# Side-chain choices for a nanobody against a P-II nitrogen regulator

Target, a P-II family nitrogen regulator from an Omnitrophica bacterium: MLHATWRLVLETDLIALILRPEFLEGTIRLLDELDLPPYSISNVEGVGRQRGHTEIYRGGEYDIHTVPKIKVEVLVEDPIRRDEAVQKIANFVRTGRVGDGKIFIFHGQTMARCEGATT

Starting binder, a 125-residue nanobody (VHH): EVQLVESGGGVVQPGGSLRLSCAASGFTFSRSRMYWYRQAAGIERELIASILIDGETSYVDSVKGRFTISRDNSENTMYLQMNSLRAEDTGLYYCAKFNSDSPYYIDLGTAYTYWGQGTLVTVSS

Predicted complex (target, then binder):
């Protein structure tokens, strides 16, 4: 009698980085140096508490409710590597201006197949 | 005002031990993640240990099994017990706080690493 069981739950964090688009390449380089592939990249629109602040544009005053951003999502099981990544990326992308972006950390669990179930 | 003051550095022989302390003030210590970094001459600061709000700890491979981070929330103090010290452990040791003003996310415009001034550890024969 053969029985395969799914029961192992691994703790992991999803880091969602919401960044200015110009920092994408450097952020990917940092993630690669930290051995954190795989990750996903998407285009998003950001809305922050600094609504009404103006990005630097040529021309007149500009009322923006959303700002184009890049979202990078990566799973990290090791908390020290997660924190290292978060801090290195934050230091790299920070300009001190409105719209630098945000990092979300979601704590989650994963299912893994238990090997060695037999009949 | 956030203040972090390291102490306990000194000169020890290889294989020796030191205990570093970080006295913290100006924030709610018990609700803050705390970190130890070190910096060898000519090298960027390296994150070596972390301690979370719930007391969970993590270490880089180069110090696992030799260093122990701990905290005393009643004294607003973080510690690093360093055993089996090696020459490559020589450097300035900083305690650090990574600030976030929101319970839901880290705002990159205000996310600063606050540093102490560092305490020197020299491991020499």
């Amino acid at each position: 009698m053969l029985h395969a069981t799914w029961r192992l739950v691994l703790e992991t964090d999803l880091i969602a980085l919401i960044l200015r688009p110009e920092f994408l390449e450097g952020t990917i380089r940092l993630l690669d140096e930290l051995d954190l592939p795989p990750y996903s990249i998407s285009n998003v629109e950001g809305v922050g508490r600094q609504r009404g602040h103006t990005e630097i544009y040529r021309g007149g005053e500009y009322d923006i409710h959303t700002v184009p951003k890049i979202k990078v999502e990566v799973l990290v099981e090791d908390p020290i590597r997660r924190d290292e990544a978060v801090q290195k990326i934050a230091n790299f992308v920070r300009t001190g201006r409105v719209g630098d972006g945000k990092i979300f950390i979601f704590h989650g669990q994963t299912m893994a197949r238990c090997e060695g179930a037999t009949t | 005002e956030v203040q972090l003051v390291e102490s306990g550095g000194g000169v020890v022989q290889p294989g020796g031990s030191l205990r570093l302390s970080c006295a913290a003030s100006g924030f709610t210590f018990s609700r803050s993640r705390m970190y130890w970094y070190r910096q060898a001459a000519g090298i960027e600061r390296e994150l070596i240990a972390s301690i979370l709000i719930d007391g969970e700890t993590s270490y880089v491979d180069s110090v696992k099994g030799r260093f122990t981070i701990s905290r005393d929330n009643s004294e607003n103090t973080m510690y690093l017990q360093m055993n089996s010290l090696r020459a490559e452990d020589t450097g300035l040791y900083y305690c650090a706080k990574f600030n976030s003003d929101s319970p839901y996310y880290i705002d990159l415009g205000t996310a600063y690493t606050y540093w102490g001034q560092g305490t020197l550890v020299t491991v020499s024969s």

The site includes a helical stretch of the target from P79 to V93, a loop from R94 to G101, and a strand from K102 to I105. The binder's framework, CDR1 and CDR2 meet the helix, while CDR3 reaches from helix to strand. Numbering is sequential along each chain and follows no antibody scheme.

All structures and outcomes here come from computation, not experiment. Each step tests a binder mutation against the reference, the best design so far.

## Step 1: I106K

Q: Is I106K predicted to improve affinity?

A: No, predicted affinity drops sharply. In CDR3, I106 rests against target I103, and their backbones share a hydrogen bond. With lysine, no reliable bound arrangement emerges, plausibly because a charge suits this hydrophobic patch poorly.

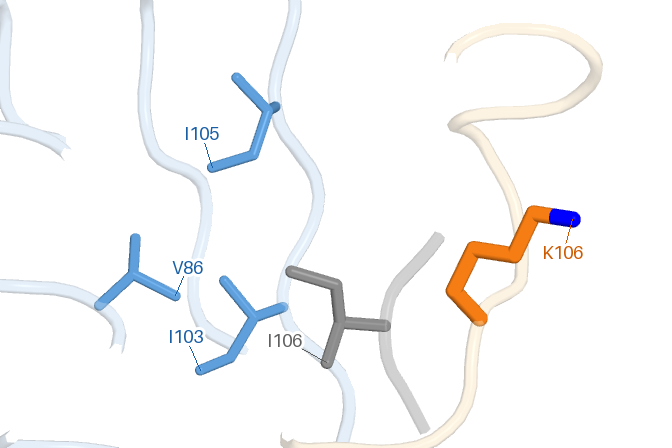
I106K beside target V86, I103 and I105, with the old side chain gray, the new one orange and target residues blue. Throughout, dashed lines are the polar contacts of just the one model drawn; some don't hold up in repeat predictions, and the text doesn't count them.

## Step 2: T113V

Q: Is the T113V variant expected to bind less well than the reference?

A: Yes, less well in the model. T113 of CDR3 grazes target Q87 and N91, whereas valine makes no consistent contact. The side chains are similar in size, so threonine's hydroxyl may be what suits these polar neighbors.

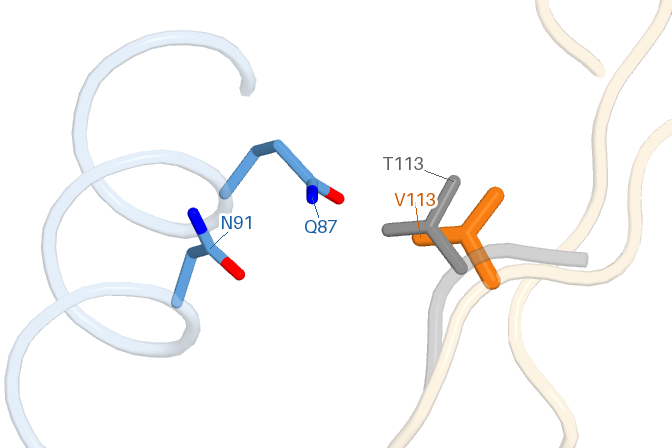
T113V with target Q87 and N91.

## Step 3: Y105F

Q: Does the Y105F variant gain or lose predicted affinity?

A: It gains predicted affinity and becomes the reference. Either ring at this CDR3 position lies against target K102 and F104, and binder L47 adds a backbone hydrogen bond to target E84. Shedding the hydroxyl may make the ring easier to bury.

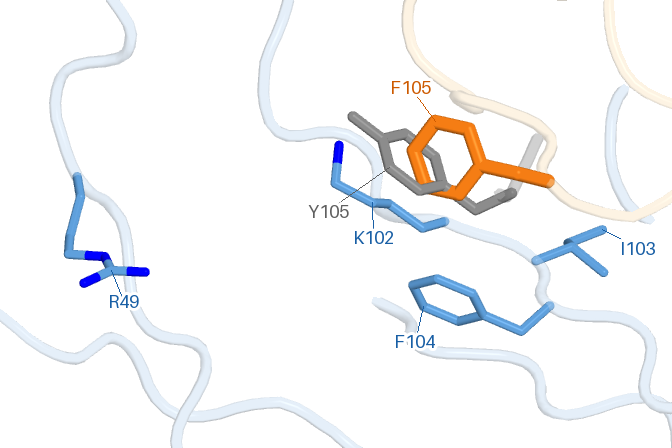
Y105F among target R49, K102, I103 and F104.

## Step 4: F98L

Q: Is F98L likely to improve, impair or maintain binding?

A: It is predicted to impair binding severely. F98 of CDR3 covers V86, Q87 and A90 on the target helix, while leucine only brushes V86 and A90. Hydrogen bonds also shift, with binder S50 replacing Y35 as the partner of target D83. Leucine probably cannot fill the ring's space.

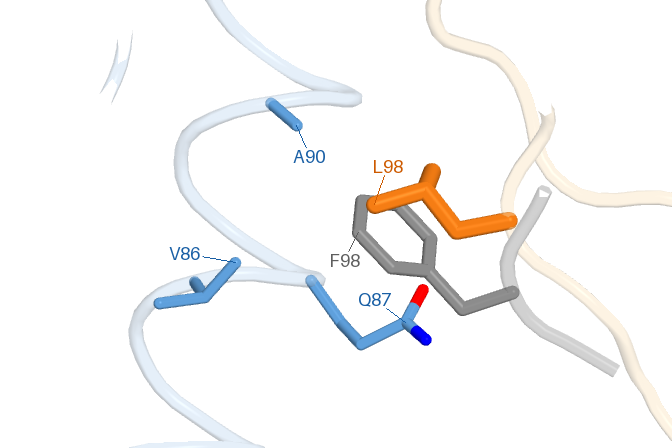
F98L facing target V86, Q87 and A90.

## Step 5: S58T

Q: Would S58T make the nanobody bind any differently?

A: No, predicted binding is essentially unchanged, so the reference stays. In CDR2, serine skims target P79 and I80, while threonine sits more firmly on I80. Binder T113 gains a hydrogen bond to target N91, and binder Y35 loses its bond to target D83, with no net benefit.

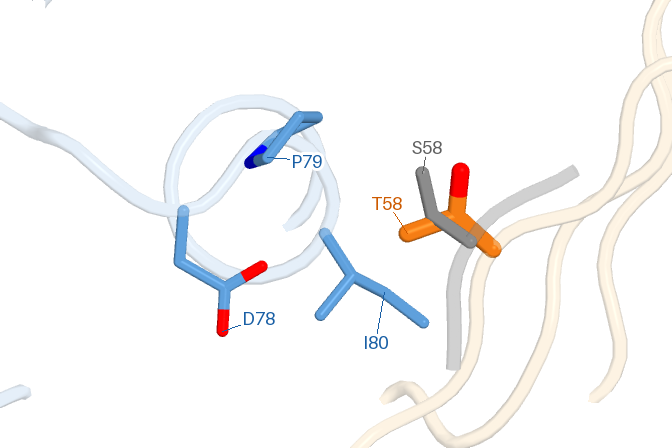
S58T near target D78, P79 and I80.

## Step 6: D107Y

Q: Would the D107Y variant bind more weakly than the reference, or more strongly?

A: Far more weakly, the model predicts. D107 of CDR3 forms a salt bridge with target K102. Tyrosine leans on that lysine but cannot complement its charge, which probably explains much of the loss. Among other shifts, binder F98 loses its packing against target V86.

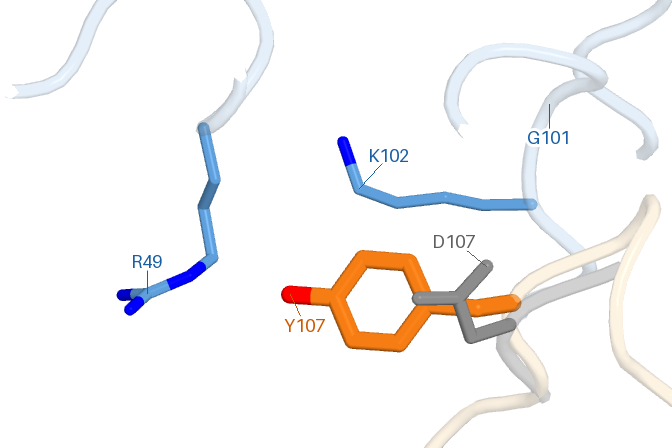
D107Y with target R49, G101 and K102.

## Step 7: Y104L

Q: Does Y104L improve computed affinity?

A: No, computed affinity drops. The backbone of Y104 in CDR3 hydrogen-bonds to that of target I105. Leucine loses this bond and only grazes target F104, while binder I106 slips off target V86. The aromatic side chain may help hold the backbone in position for pairing.

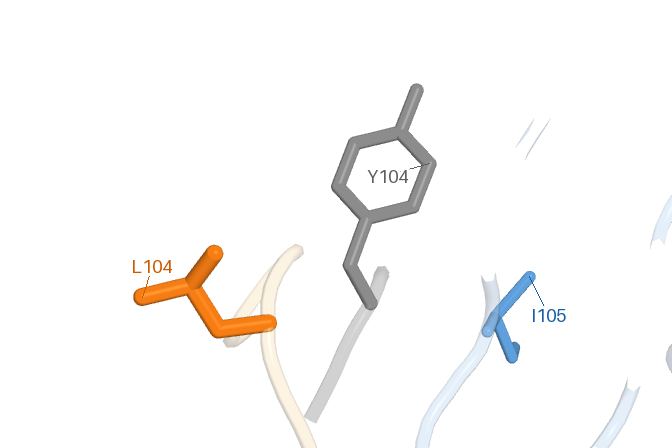
Y104L next to target I105.

## Step 8: F98S

Q: Does the F98S variant bind less well in the model?

A: Yes, predicted binding is far poorer. Serine removes the ring that covers target V86, Q87 and A90, and the binder can no longer be placed with confidence. Together with F98L, this suggests that the helix needs a large, flat, nonpolar partner here.

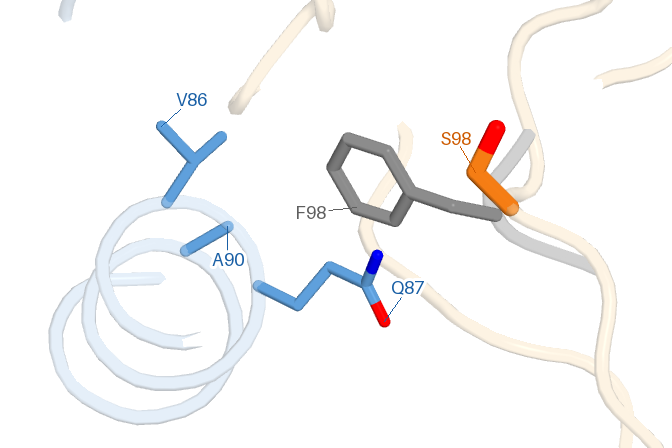
F98S laid onto the earlier design's pose, with target V86, Q87 and A90.

## Step 9: L108I

Q: Is the L108I variant expected to gain or lose affinity?

A: It gains predicted affinity, and L108I joins Y105F in the reference. Like leucine, isoleucine at this CDR3 position nestles among target A90, V93 and D100 through I103, with a backbone hydrogen bond to G101. It also reaches target R94, to which binder A111 gains a backbone hydrogen bond. Its different branching seems to fit this pocket better.

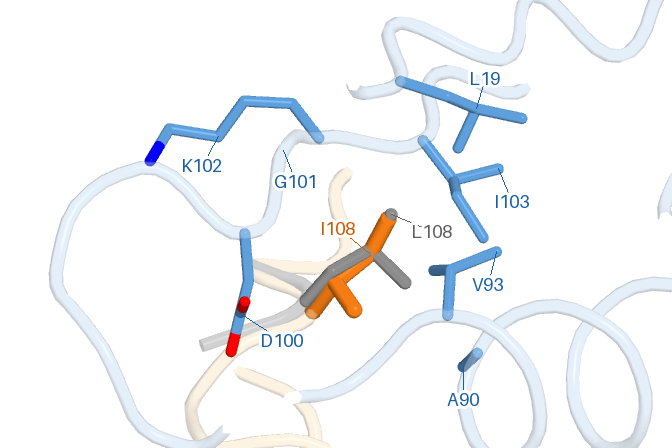
L108I amid target L19, A90, V93 and D100 through I103.

## Step 10: Y59L

Q: Should Y59L be expected to improve, impair or maintain binding?

A: It maintains predicted binding and is not carried forward. Either residue at this CDR2 position makes only glancing contact with target I80. Binder S58 and I106 lose some packing, and binder E44 nears the like-charged target E33, without evident cost.

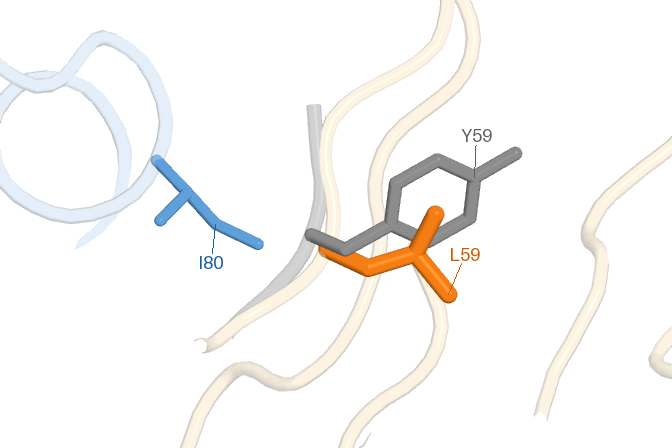
Y59L beside target I80.

## Step 11: Y35I

Q: Would Y35I change how well the nanobody binds?

A: Yes, it is predicted to bind much more weakly. Y35 of CDR1 presses against target D83 and hydrogen-bonds to it, while isoleucine yields no trustworthy complex. Since step 5 loses that bond without net harm, the ring's reach and shape may matter more than its hydroxyl.

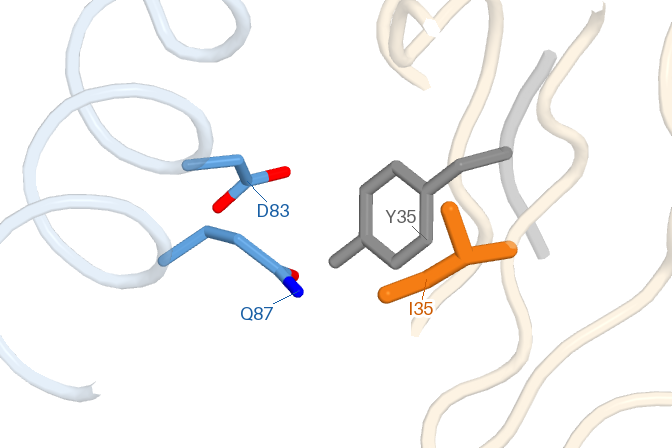
Y35I with target D83 and Q87.

## Step 12: G109E

Q: Would binding be weaker or stronger with G109E?

A: Stronger, by prediction, so G109E enters the reference. G109 of CDR3 only skims target R94, D100 and G101. Glutamate settles against G96 and R97 in the target loop, although binder S58 and I108 give up packing on target I80 and A90, respectively. The nearby arginines may favor its negative charge, but no salt bridge is seen.

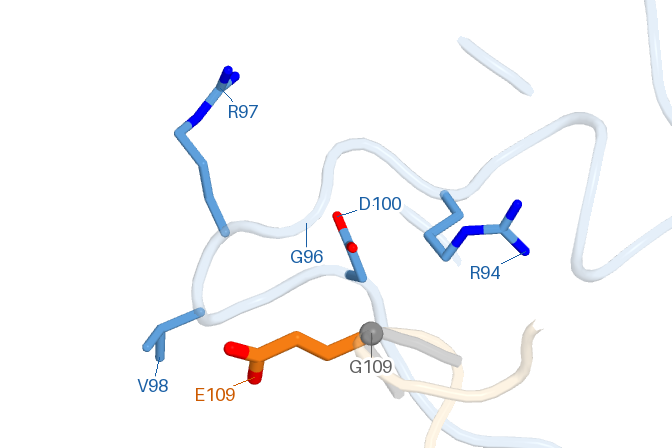
G109E alongside target R94, G96, R97, V98 and D100.

## Step 13: I108W

Q: Does I108W raise predicted affinity?

A: No, predicted affinity falls steeply. Binder I108 fits among target V93, R94 and D100 through I103, whereas tryptophan gives no dependable binding mode. A pocket that accepts leucine and isoleucine is probably too small for an indole ring.

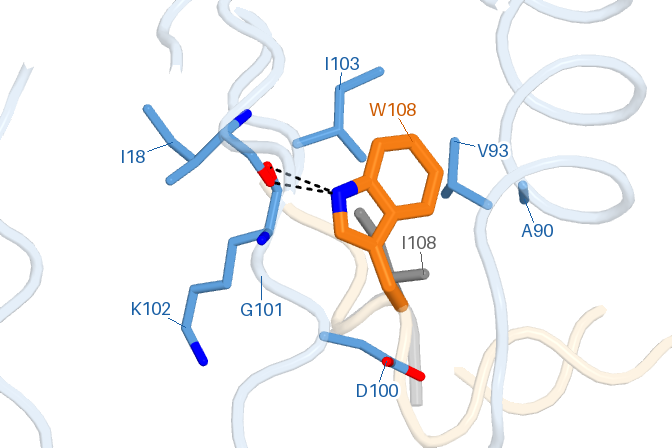
I108W amid target I18, A90, V93 and D100 through I103.

## Step 14: S58A

Q: Is the S58A variant predicted to bind less well than the reference?

A: No, about as well in the model, and serine stays. Alanine rests on target I80, where serine lightly touches P79 and I80. As with threonine, closer contact brings no clear gain, suggesting a position tolerant of small residues.

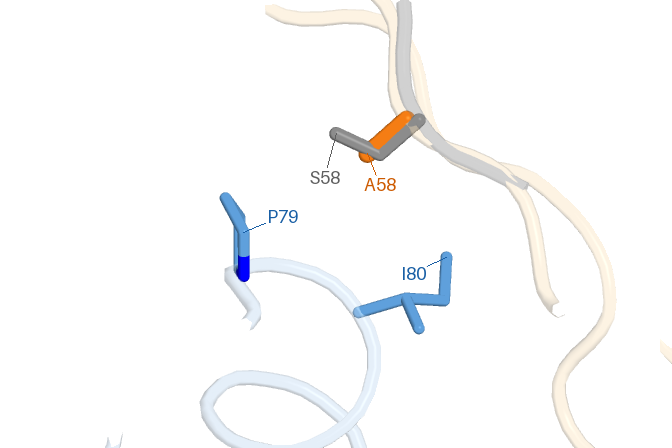
S58A near target P79 and I80.

## Step 15: Y112D

Q: Does the Y112D variant gain or lose computed affinity?

A: It loses computed affinity. Y112 of CDR3 lies against target R94. Aspartate forms a salt bridge with that arginine instead, and binder E109 gains contact with target V98. A charge pair competing with water may be worth less than the ring's broad contact.

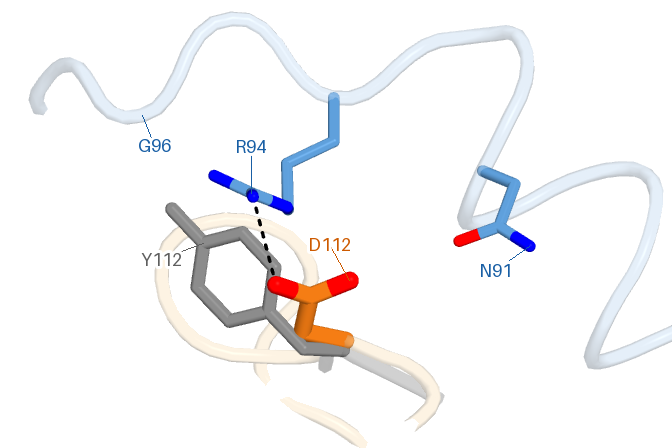
Y112D with target N91, R94 and G96.

## What this target wants from a binder

The best design carries Y105F+L108I+G109E, has a confidently modelled interface, and is predicted to bind far better than the start.

Its sequence: EVQLVESGGGVVQPGGSLRLSCAASGFTFSRSRMYWYRQAAGIERELIASILIDGETSYVDSVKGRFTISRDNSENTMYLQMNSLRAEDTGLYYCAKFNSDSPYFIDIETAYTYWGQGTLVTVSS

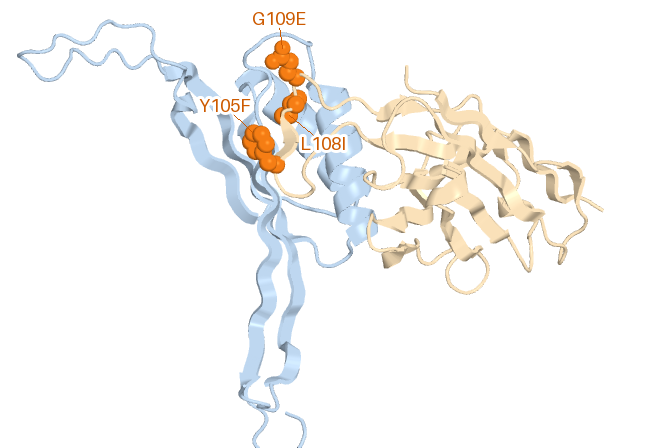
The whole final complex, with the target pale blue, the binder pale orange and the Y105F+L108I+G109E side chains as orange spheres.

CDR3 carries most of the interface, pairing its backbone with target G101, I103 and I105. Along this stretch of the binder, the predictions favor tyrosine at 104, phenylalanine at 105, hydrophobic isoleucines at 106 and 108, and aspartate at 107 opposite target K102. Against the target loop, they favor glutamate at binder position 109 and an aromatic ring at 112.

On the target helix, the predictions favor the binder's aromatic Y35 and F98 and polar T113. Framework residues Y37, L47 and V60 also contact the helix but are untested, while binder positions 58 and 59 tolerate the mutations tried.

The predictions argue against replacing the rings at binder positions 35, 98, 104 and 112 with smaller side chains, placing a positive charge at 106, removing the negative charge at 107, or crowding 108 with a bulky ring.